Q: One phenylalanine stands out on the target site, a lone greasy ring on a strand, in a site otherwise rich in charged and small aliphatic side chains. The target is ribosome-binding factor A from an Alphaproteobacteria bacterium, a protein that helps the small ribosomal subunit mature. Its sequence, possibly one domain of the whole, is this: MTRSRGGPPSQRQLRVGEAVRHALVAVLARGEVRDPGLEALGHGTLVTVSEVRMSPDLKHATCFVTPLGGGDATELVRALKRVAPWLRAEVARAVTLKFAPDLHFQPDTSFDDAARLDQLITQVTDGAS
The binder is a 74-residue minibinder made of short helices, and it starts as: NRRVIRRLRRKFRRFMRGPRSPEELFESMREIIRLARQSGNDEIFDAAVPFFRKKFDRMGMSDEEFDEFVAENQ

Co-folded model of the target and the binder:
């Protein structure tokens, strides 16, 4: 079993990862994906793509996702896996890479920490007025 | 104090929309941690640390690198 945690990612990995993330968000926002599972999550259900981690050779993109509004992240990931080849093609058109990376999807489990932090900041801000 | 908290909220919400470059990403995280420390609110700082530690982990960076990042002085 190969550990995926090593030294820091290169600047190129980080730059490509952000480009892929931005492209993927834009593609998903168009609502053109045809998948029964994504349709079952509801019209207008938004997908949050919080992070895209590139492999060192830039051939693989691990995309961390969560459904906006608190739906089942496991079902979201399963649906995205079904349409991954289509998403890959759309991302490739948006990010002028020589080779489109394979897209791998995982649920984002850090959402509770972000929500807690936003809640604390908002409560202090509103209370201070 | 109130100005620090309002700036912290603005910077954090901008960070959640997504930085455009790795340089902007790290500068934003550093500024948010600094503002959280300056706020004097331990609950805010204690919540910020695990959030950014998970972010470093997802980026493939080590816990040691995160500890150095948090310890960095202005």
């Amino acid at each position: 079993m190969t550990r995926s945690r090593g030294g820091p990612p290169s600047q190129r990995q980080l730059r490509v990862g952000e480009a892929v993330r931005h492209a993927l968000v834009a593609v998903l926002a168009r609502g053109e994906v045809r998948d029964p599972g994504l349709e079952a999550l509801g019209h207008g259900t938004l997908v949050t793509v919080s992070e895209v981690r590139m492999s060192p050779d830039l051939k693989h993109a691990t995309c961390f996702v969560t459904p906006l509004g608190g739906g089942d992240a496991t079902e979201l990931v399963r649906a995205l896996k079904r349409v991954a080849p289509w998403l890959r093609a759309e991302v490739a058109r948006a990010v002028t890479l020589k080779f489109a990376p394979d897209l791998h999807f995982q649920p984002d489990t850090s959402f509770d920490d972000a929500a807690r932090l936003d809640q604390l900041i908002t409560q202090v801000t509103d209370g201070a007025s | 104090n109130r100005r620090v908290i309002r700036r912290l909220r603005r910077k954090f919400r901008r960070f959640m929309r997504g930085p455009r470059s790795p340089e902007e990403l790290f500068e934003s995280m550093r500024e948010i941690i600094r503002l959280a420390r300056q706020s004097g609110n331990d609950e805010i700082f204690d919540a910020a640390v695990p959030f950014f530690r998970k972010k470093f982990d997802r980026m493939g960076m080590s816990d040691e690198e995160f500890d150095e990042f948090v310890a960095e002085n202005q």
What else does the site offer, and how far can the results be trusted?

A: The phenylalanine is F64. The site also includes strand residues S50, E51 and R53, a loop with the prolines P8 and P9, and helices that mix greasy residues (L14, L117, L120, I121, V124) with acidic ones (E18, D113, D118). Every structure here is a model, and every effect on binding is a computed interface score rather than a laboratory result. For the starting binder, the model can't settle on a reliable placement against the target, so its contacts are unknown.

Q: The first candidate joins two changes, R13H + G18Y. R13 is in the binder's helix 1 and G18 in the loop after it. What happens?

A: Predicted affinity is essentially unchanged, so the starting design stays the current lead. The candidate has no reliable placement either, so nothing shows what H13 or Y18 might touch. The contacts can't explain the result, and the two changes can't be told apart.

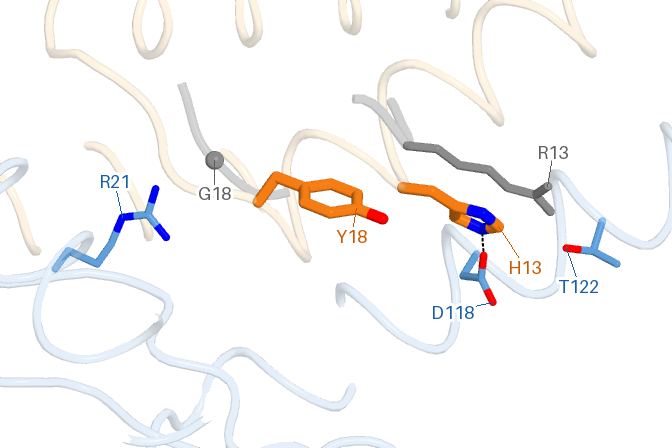
Close-up of R13H + G18Y, with the old side chains in gray, the new ones in orange and the target's R21, D118 and T122 in blue. These views use one predicted model apiece and draw its polar contacts as dashes; some don't hold up in repeat predictions, and the text doesn't count them.

Q: Next is R58E, in helix 3 of the binder. It swaps a positive side chain for a negative one, and the old contacts are again unknown. Does the charge matter?

A: Predicted affinity is lower, and the current lead stays as it was. The reversed charge is the natural suspect, but with no dependable placement before or after, that remains a guess.

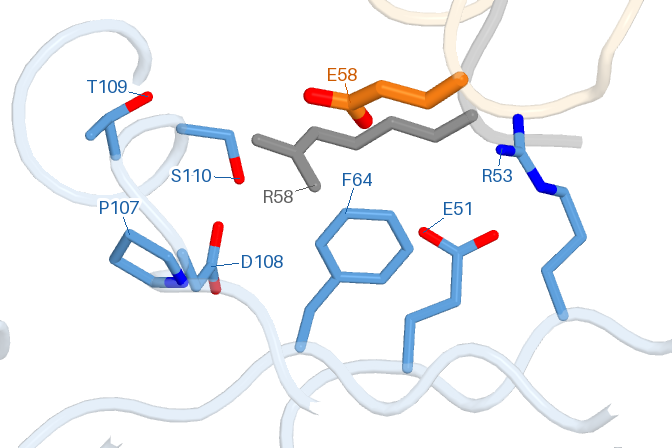
Close-up of R58E, with the target's E51, R53, F64, P107, D108, T109 and S110 drawn.

Q: R9I + G60A puts a greasy side chain into helix 1 and a methyl group onto a loop glycine. Neither old residue has a known contact. How does the pair fare?

A: Its predicted affinity is lower too, and it isn't carried forward. The model gives no trustworthy position for either new residue. The loss may come from the arginine, the glycine or both, and the contacts don't say which.

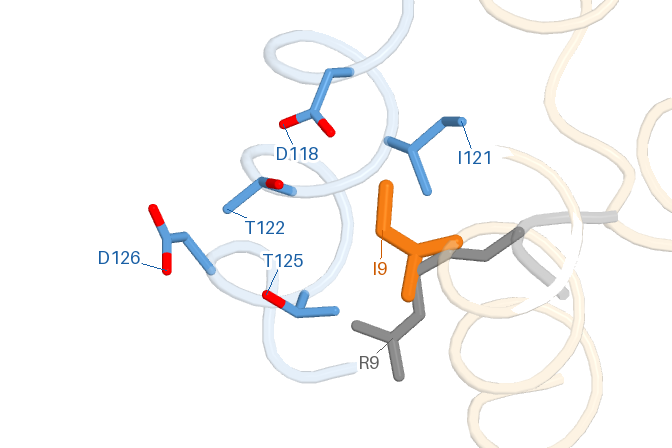
Close-up of R9I, with the target's D118, I121, T122, T125 and D126 drawn.

Q: What about F26H, in helix 2? It replaces a greasy ring with a smaller, more polar one, and what F26 touched is unknown.

A: This candidate also has lower predicted affinity, so the lead is kept. H26 has no reliable placement. Perhaps a greasy ring is simply preferred here, whether for the binder's own packing or for the target, but no contact confirms it.

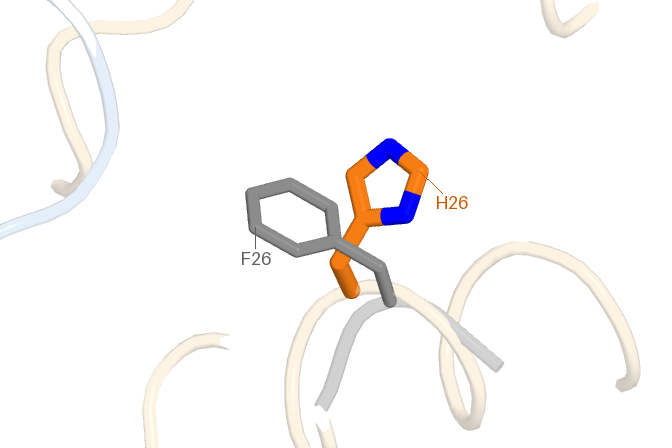
Close-up of F26H, with the old binder laid onto the new pose and no target residue close enough to be drawn.

Q: K55R, in helix 3, keeps the positive charge and changes only the shape of the side chain. The contacts of K55 aren't known yet. Is there a difference?

A: Hardly any: predicted affinity is about the same, and the lead doesn't change. R55 can't be placed with confidence. The kept charge may be why so little happens.

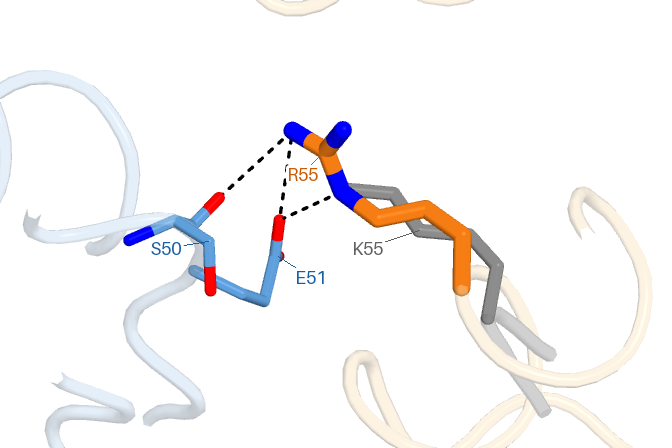
Close-up of K55R, with the target's S50 and E51 drawn.

Q: The neighboring lysine gets the same treatment in K54R. Again, the old residue's contacts are unknown. Is the result similar?

A: Yes, predicted affinity barely moves and the lead stands. This time the new residue does have a contact, a salt bridge between R54 and the target's D113. Lysine is also positive and could plausibly pair with the same aspartate, which would fit the lack of change.

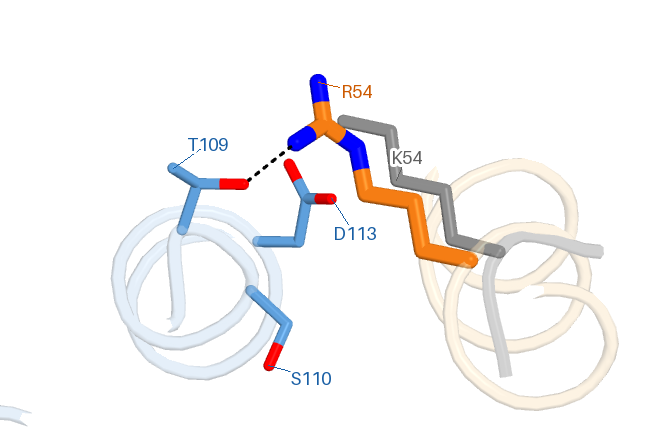
Close-up of K54R, with the target's T109, S110 and D113 drawn.

Q: M61F moves to the loop after helix 3, trading a flexible greasy chain for a flat aromatic ring. M61 has no known contact. What does the ring do?

A: Predicted affinity is much higher, and M61F becomes the current lead. F61 now lies against the target's P8, P9 and L14, and the complex as a whole has a placement that can be read. Aromatic rings tend to sit well on prolines, which is the likely reason for the gain.

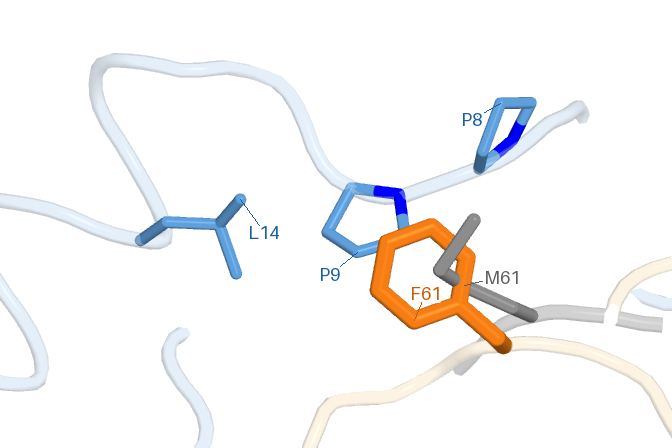
Close-up of M61F, with the target's P8, P9 and L14 drawn.

Q: From that lead comes P50H + F61V. P50, in helix 3, only grazes the target's D113, while F61 covers P8, P9 and L14. Can a histidine and a smaller greasy residue do as well?

A: No, predicted affinity is much lower, and the lead with F61 is kept. H50 does gain a hydrogen bond to D113 and rests against it, and K55's side chain picks up one to the backbone of S50. V61, however, holds no lasting contact with the target. Valine is probably too small to replace the ring, although the pair doesn't isolate that change.

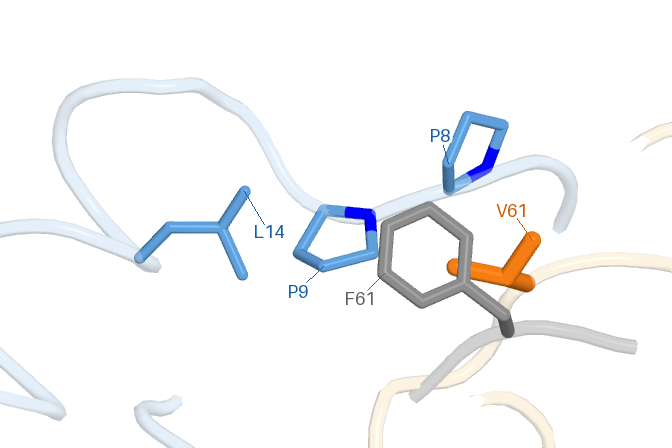
Close-up of F61V, with the target's P8, P9 and L14 drawn.

Q: I44W is also in helix 3. I44 nestles against the target's L120 and I121, so would a larger greasy surface cover them better?

A: It doesn't in the model: predicted affinity is much lower, and the change is dropped. The reliable placement is lost as well, so W44 has no contacts to report. The likeliest reason is bulk, with the indole too large for a spot that isoleucine fits.

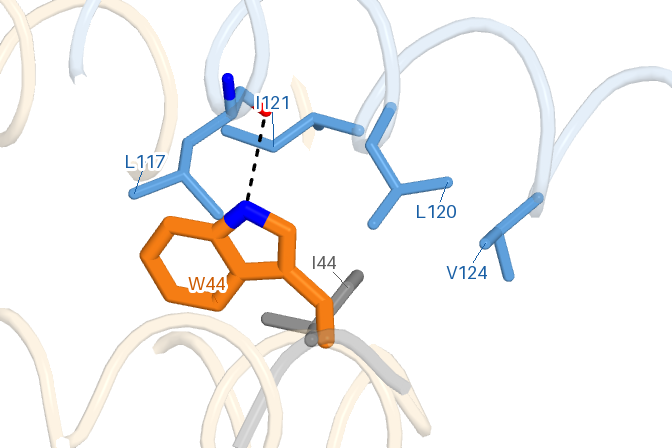
Close-up of I44W, with the target's L117, L120, I121 and V124 drawn.

Q: F51L trims a ring to a branched chain further along helix 3. F51 sits on the target's D113 and A114. Does this greasy position need its ring?

A: Apparently not, since predicted affinity is about the same, though the lead keeps F51. L51 covers the same two residues. Elsewhere, R13 loses a hydrogen bond to T122, P22 its contact with R15, and A48 its contact with L117. Leucine seems greasy and large enough to do the same job here.

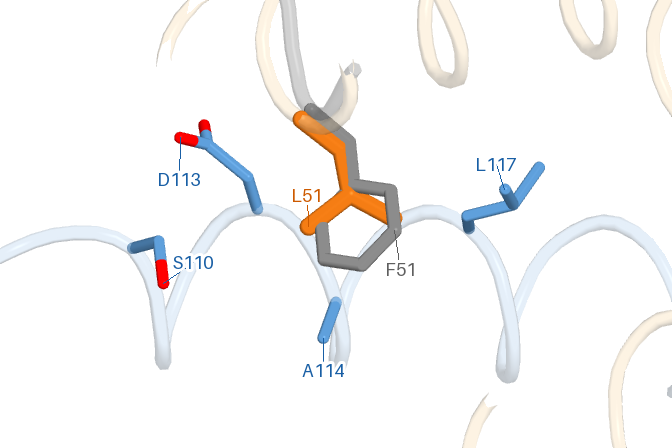
Close-up of F51L, with the target's S110, D113, A114 and L117 drawn.

Q: F12A + K54R changes helices 1 and 3 together. F12 lies across the target's L117, D118 and I121. K54 touches S110 and D113, forms a salt bridge with D113, and its side chain hydrogen-bonds to the backbone of T109. What follows?

A: Predicted affinity is much lower, and the lead holds. A12 keeps only a light touch on I121. R54 keeps S110 and the salt bridge but loses the hydrogen bond to T109. Elsewhere, I44 gains V124 and the backbone of G60 gains a hydrogen bond to the target's R3, while the binder's R2 loses A128. Losing the large ring at 12 is the likelier cause, because K54R alone made little difference in the starting design, but F12A was never tried by itself.

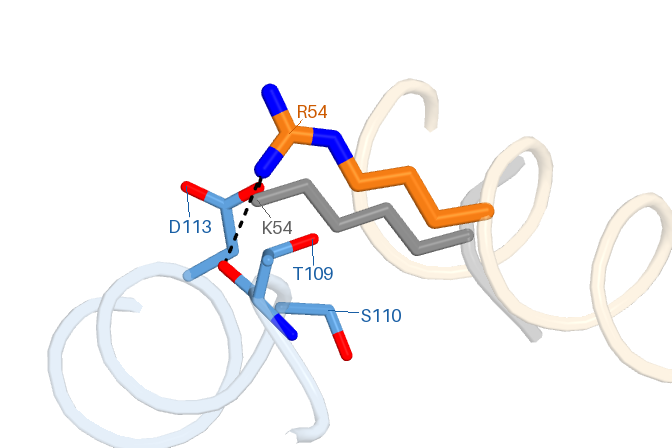
Close-up of K54R, with the target's T109, S110 and D113 drawn.

Q: R58N returns to a position already tested with a negative charge. In the current lead, R58 lies along E51, F64 and D108, with a salt bridge to D108 and a hydrogen bond to S110. Asparagine gives up the charge. Is that costly?

A: On the contrary, predicted affinity is higher, and R58N joins M61F in the new lead. N58 hydrogen-bonds to E51 and D108 and still rests on E51 and F64. F51 also gains S110, and K55 gains E51. A short, neutral, polar side chain may suit this acidic patch, where a glutamate would be repelled. Why it should beat arginine's salt bridge isn't clear from the contacts.

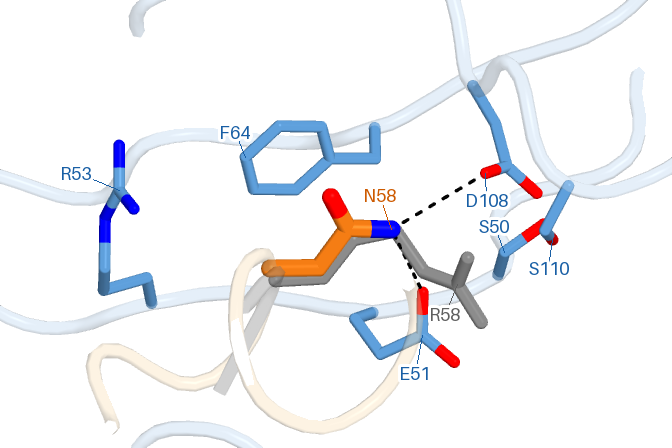
Close-up of R58N, with the target's S50, E51, R53, F64, D108 and S110 drawn.

Q: I5L is a subtle change in helix 1, one greasy shape for another. I5 leans on the target's V124 and T125. Does the shape count?

A: Not noticeably. Predicted affinity is level with the lead, which stays as it is. L5 reaches the same V124 and T125, though A47 loses its contact with L117. The two side chains are alike in size and greasiness, which probably explains the tie.

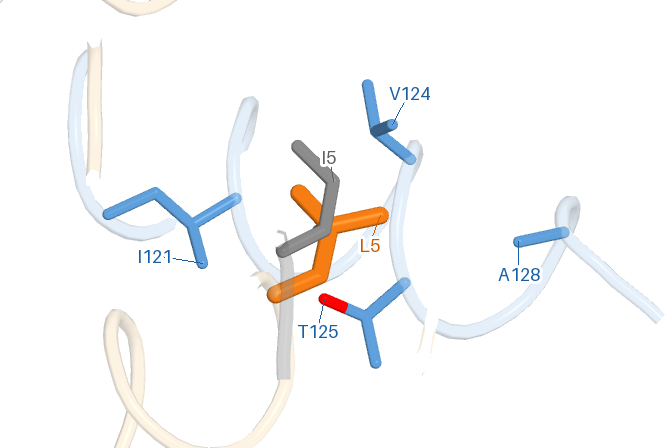
Close-up of I5L, with the target's I121, V124, T125 and A128 drawn.

Q: L25K + P50A puts a positive charge in helix 2 and removes a proline from helix 3. L25 has no lasting contact with the target, and P50 only brushes D113. What do they do together?

A: Predicted affinity is higher, and both changes enter the lead. K25 forms salt bridges with the target's E18 and E51, while A50 still only brushes D113. The backbone of P19 gains a hydrogen bond to R21, P22 gains E18, and K55's side chain gains a hydrogen bond to the backbone of S50. In exchange, K55 no longer rests on E51, and N58 loses its hydrogen bond there. Lysine's attraction to two glutamates is a plausible source of the gain, but the pair was not split, so P50A may contribute too.

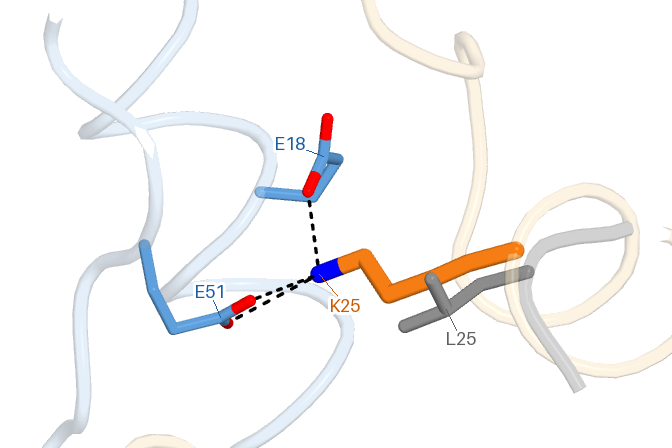
Close-up of L25K, with the target's E18 and E51 drawn.

Q: D57S removes a negative charge from helix 3. D57 meets the target's R53 through a backbone hydrogen bond. Is its side chain needed?

A: It seems not: predicted affinity is about the same, and the lead keeps D57. S57 makes the same backbone hydrogen bond to R53, though N58 loses its own. Since the contact at 57 doesn't use the side chain, swapping that side chain would be expected to matter little.

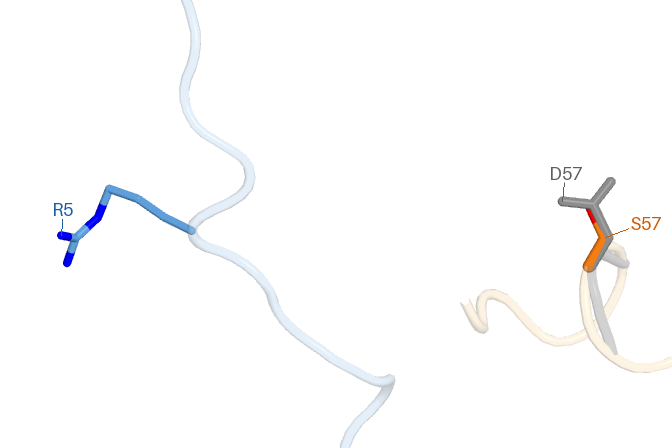
Close-up of D57S, with the target's R5 drawn.

Q: F51L comes up again, now in the improved lead, where F51 covers S110 as well as D113 and A114. Does the ring matter more here?

A: Predicted affinity is again about the same, and F51 stays. L51 keeps D113 and A114 but gives up S110. That extra contact appears to add little, and a greasy leucine still seems sufficient.

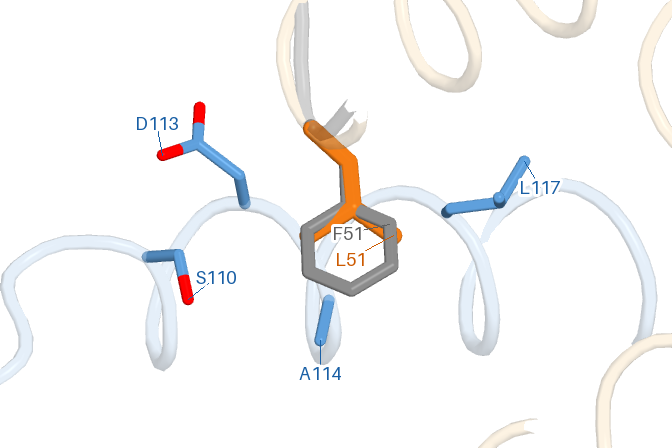
Close-up of F51L, with the target's S110, D113, A114 and L117 drawn.

Q: E65D, in helix 4, shortens an acidic side chain that rests on the target's P8. Is the lost length felt?

A: Barely, if at all. Predicted affinity is about the same, and the lead keeps E65. D65 reaches P8 only faintly, as its shorter chain would suggest, so this contact probably carries little weight.

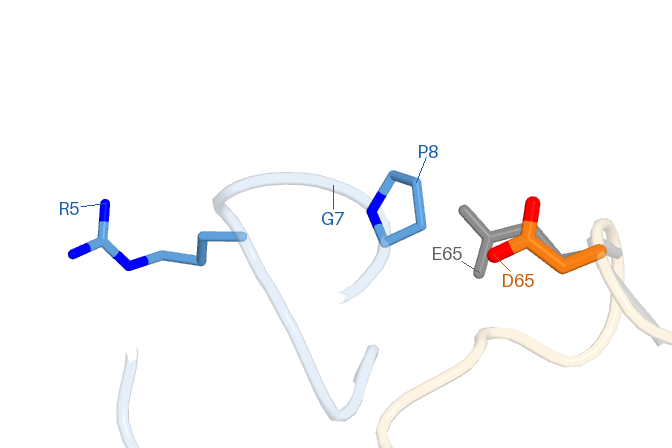
Close-up of E65D, with the target's R5, G7 and P8 drawn.

Q: Which design is best overall, then?

A: It is the lead carrying M61F, R58N, L25K and P50A. Its predicted affinity is much higher than the starting design's, and the model places it with confidence. Its sequence is: NRRVIRRLRRKFRRFMRGPRSPEEKFESMREIIRLARQSGNDEIFDAAVAFFRKKFDNMGFSDEEFDEFVAENQ

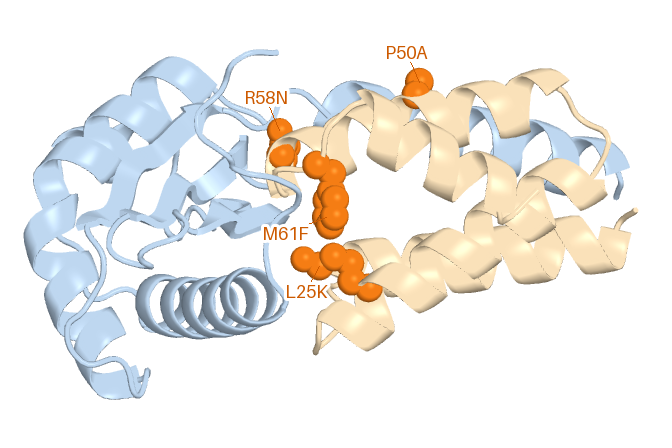
The whole final complex, with the target in pale blue, the binder in pale orange and the side chains that differ from the start as orange spheres.

Q: What does this target want from a binder?

A: The predictions favor an aromatic ring at 61, over P8, P9 and L14. Methionine does much worse there, and valine fails in a pair. Along the target's helices they favor greasy side chains that fit: isoleucine at 44 against L120 and I121, not tryptophan, and probably a large ring at 12 over A114, L117, D118 and I121, though alanine was tried there only alongside K54R. Positions 5 and 51 also look greasy, but accept leucine equally well.

Q: And the charged patches?

A: Positive side chains suit 54, which pairs with D113, and 55, which pairs with E51; arginine and lysine score alike at both when changed alone. Lysine at 25 can pair with E18 and E51, though its benefit is tied up with P50A. At 58, near E51, F64 and D108, asparagine is favored over arginine, and a negative charge is best avoided. The side chains at 57 and 65 seem to matter less, at least for the small changes tried. Above all, the predictions advise against shrinking the ring at 61 or forcing bulk into 44.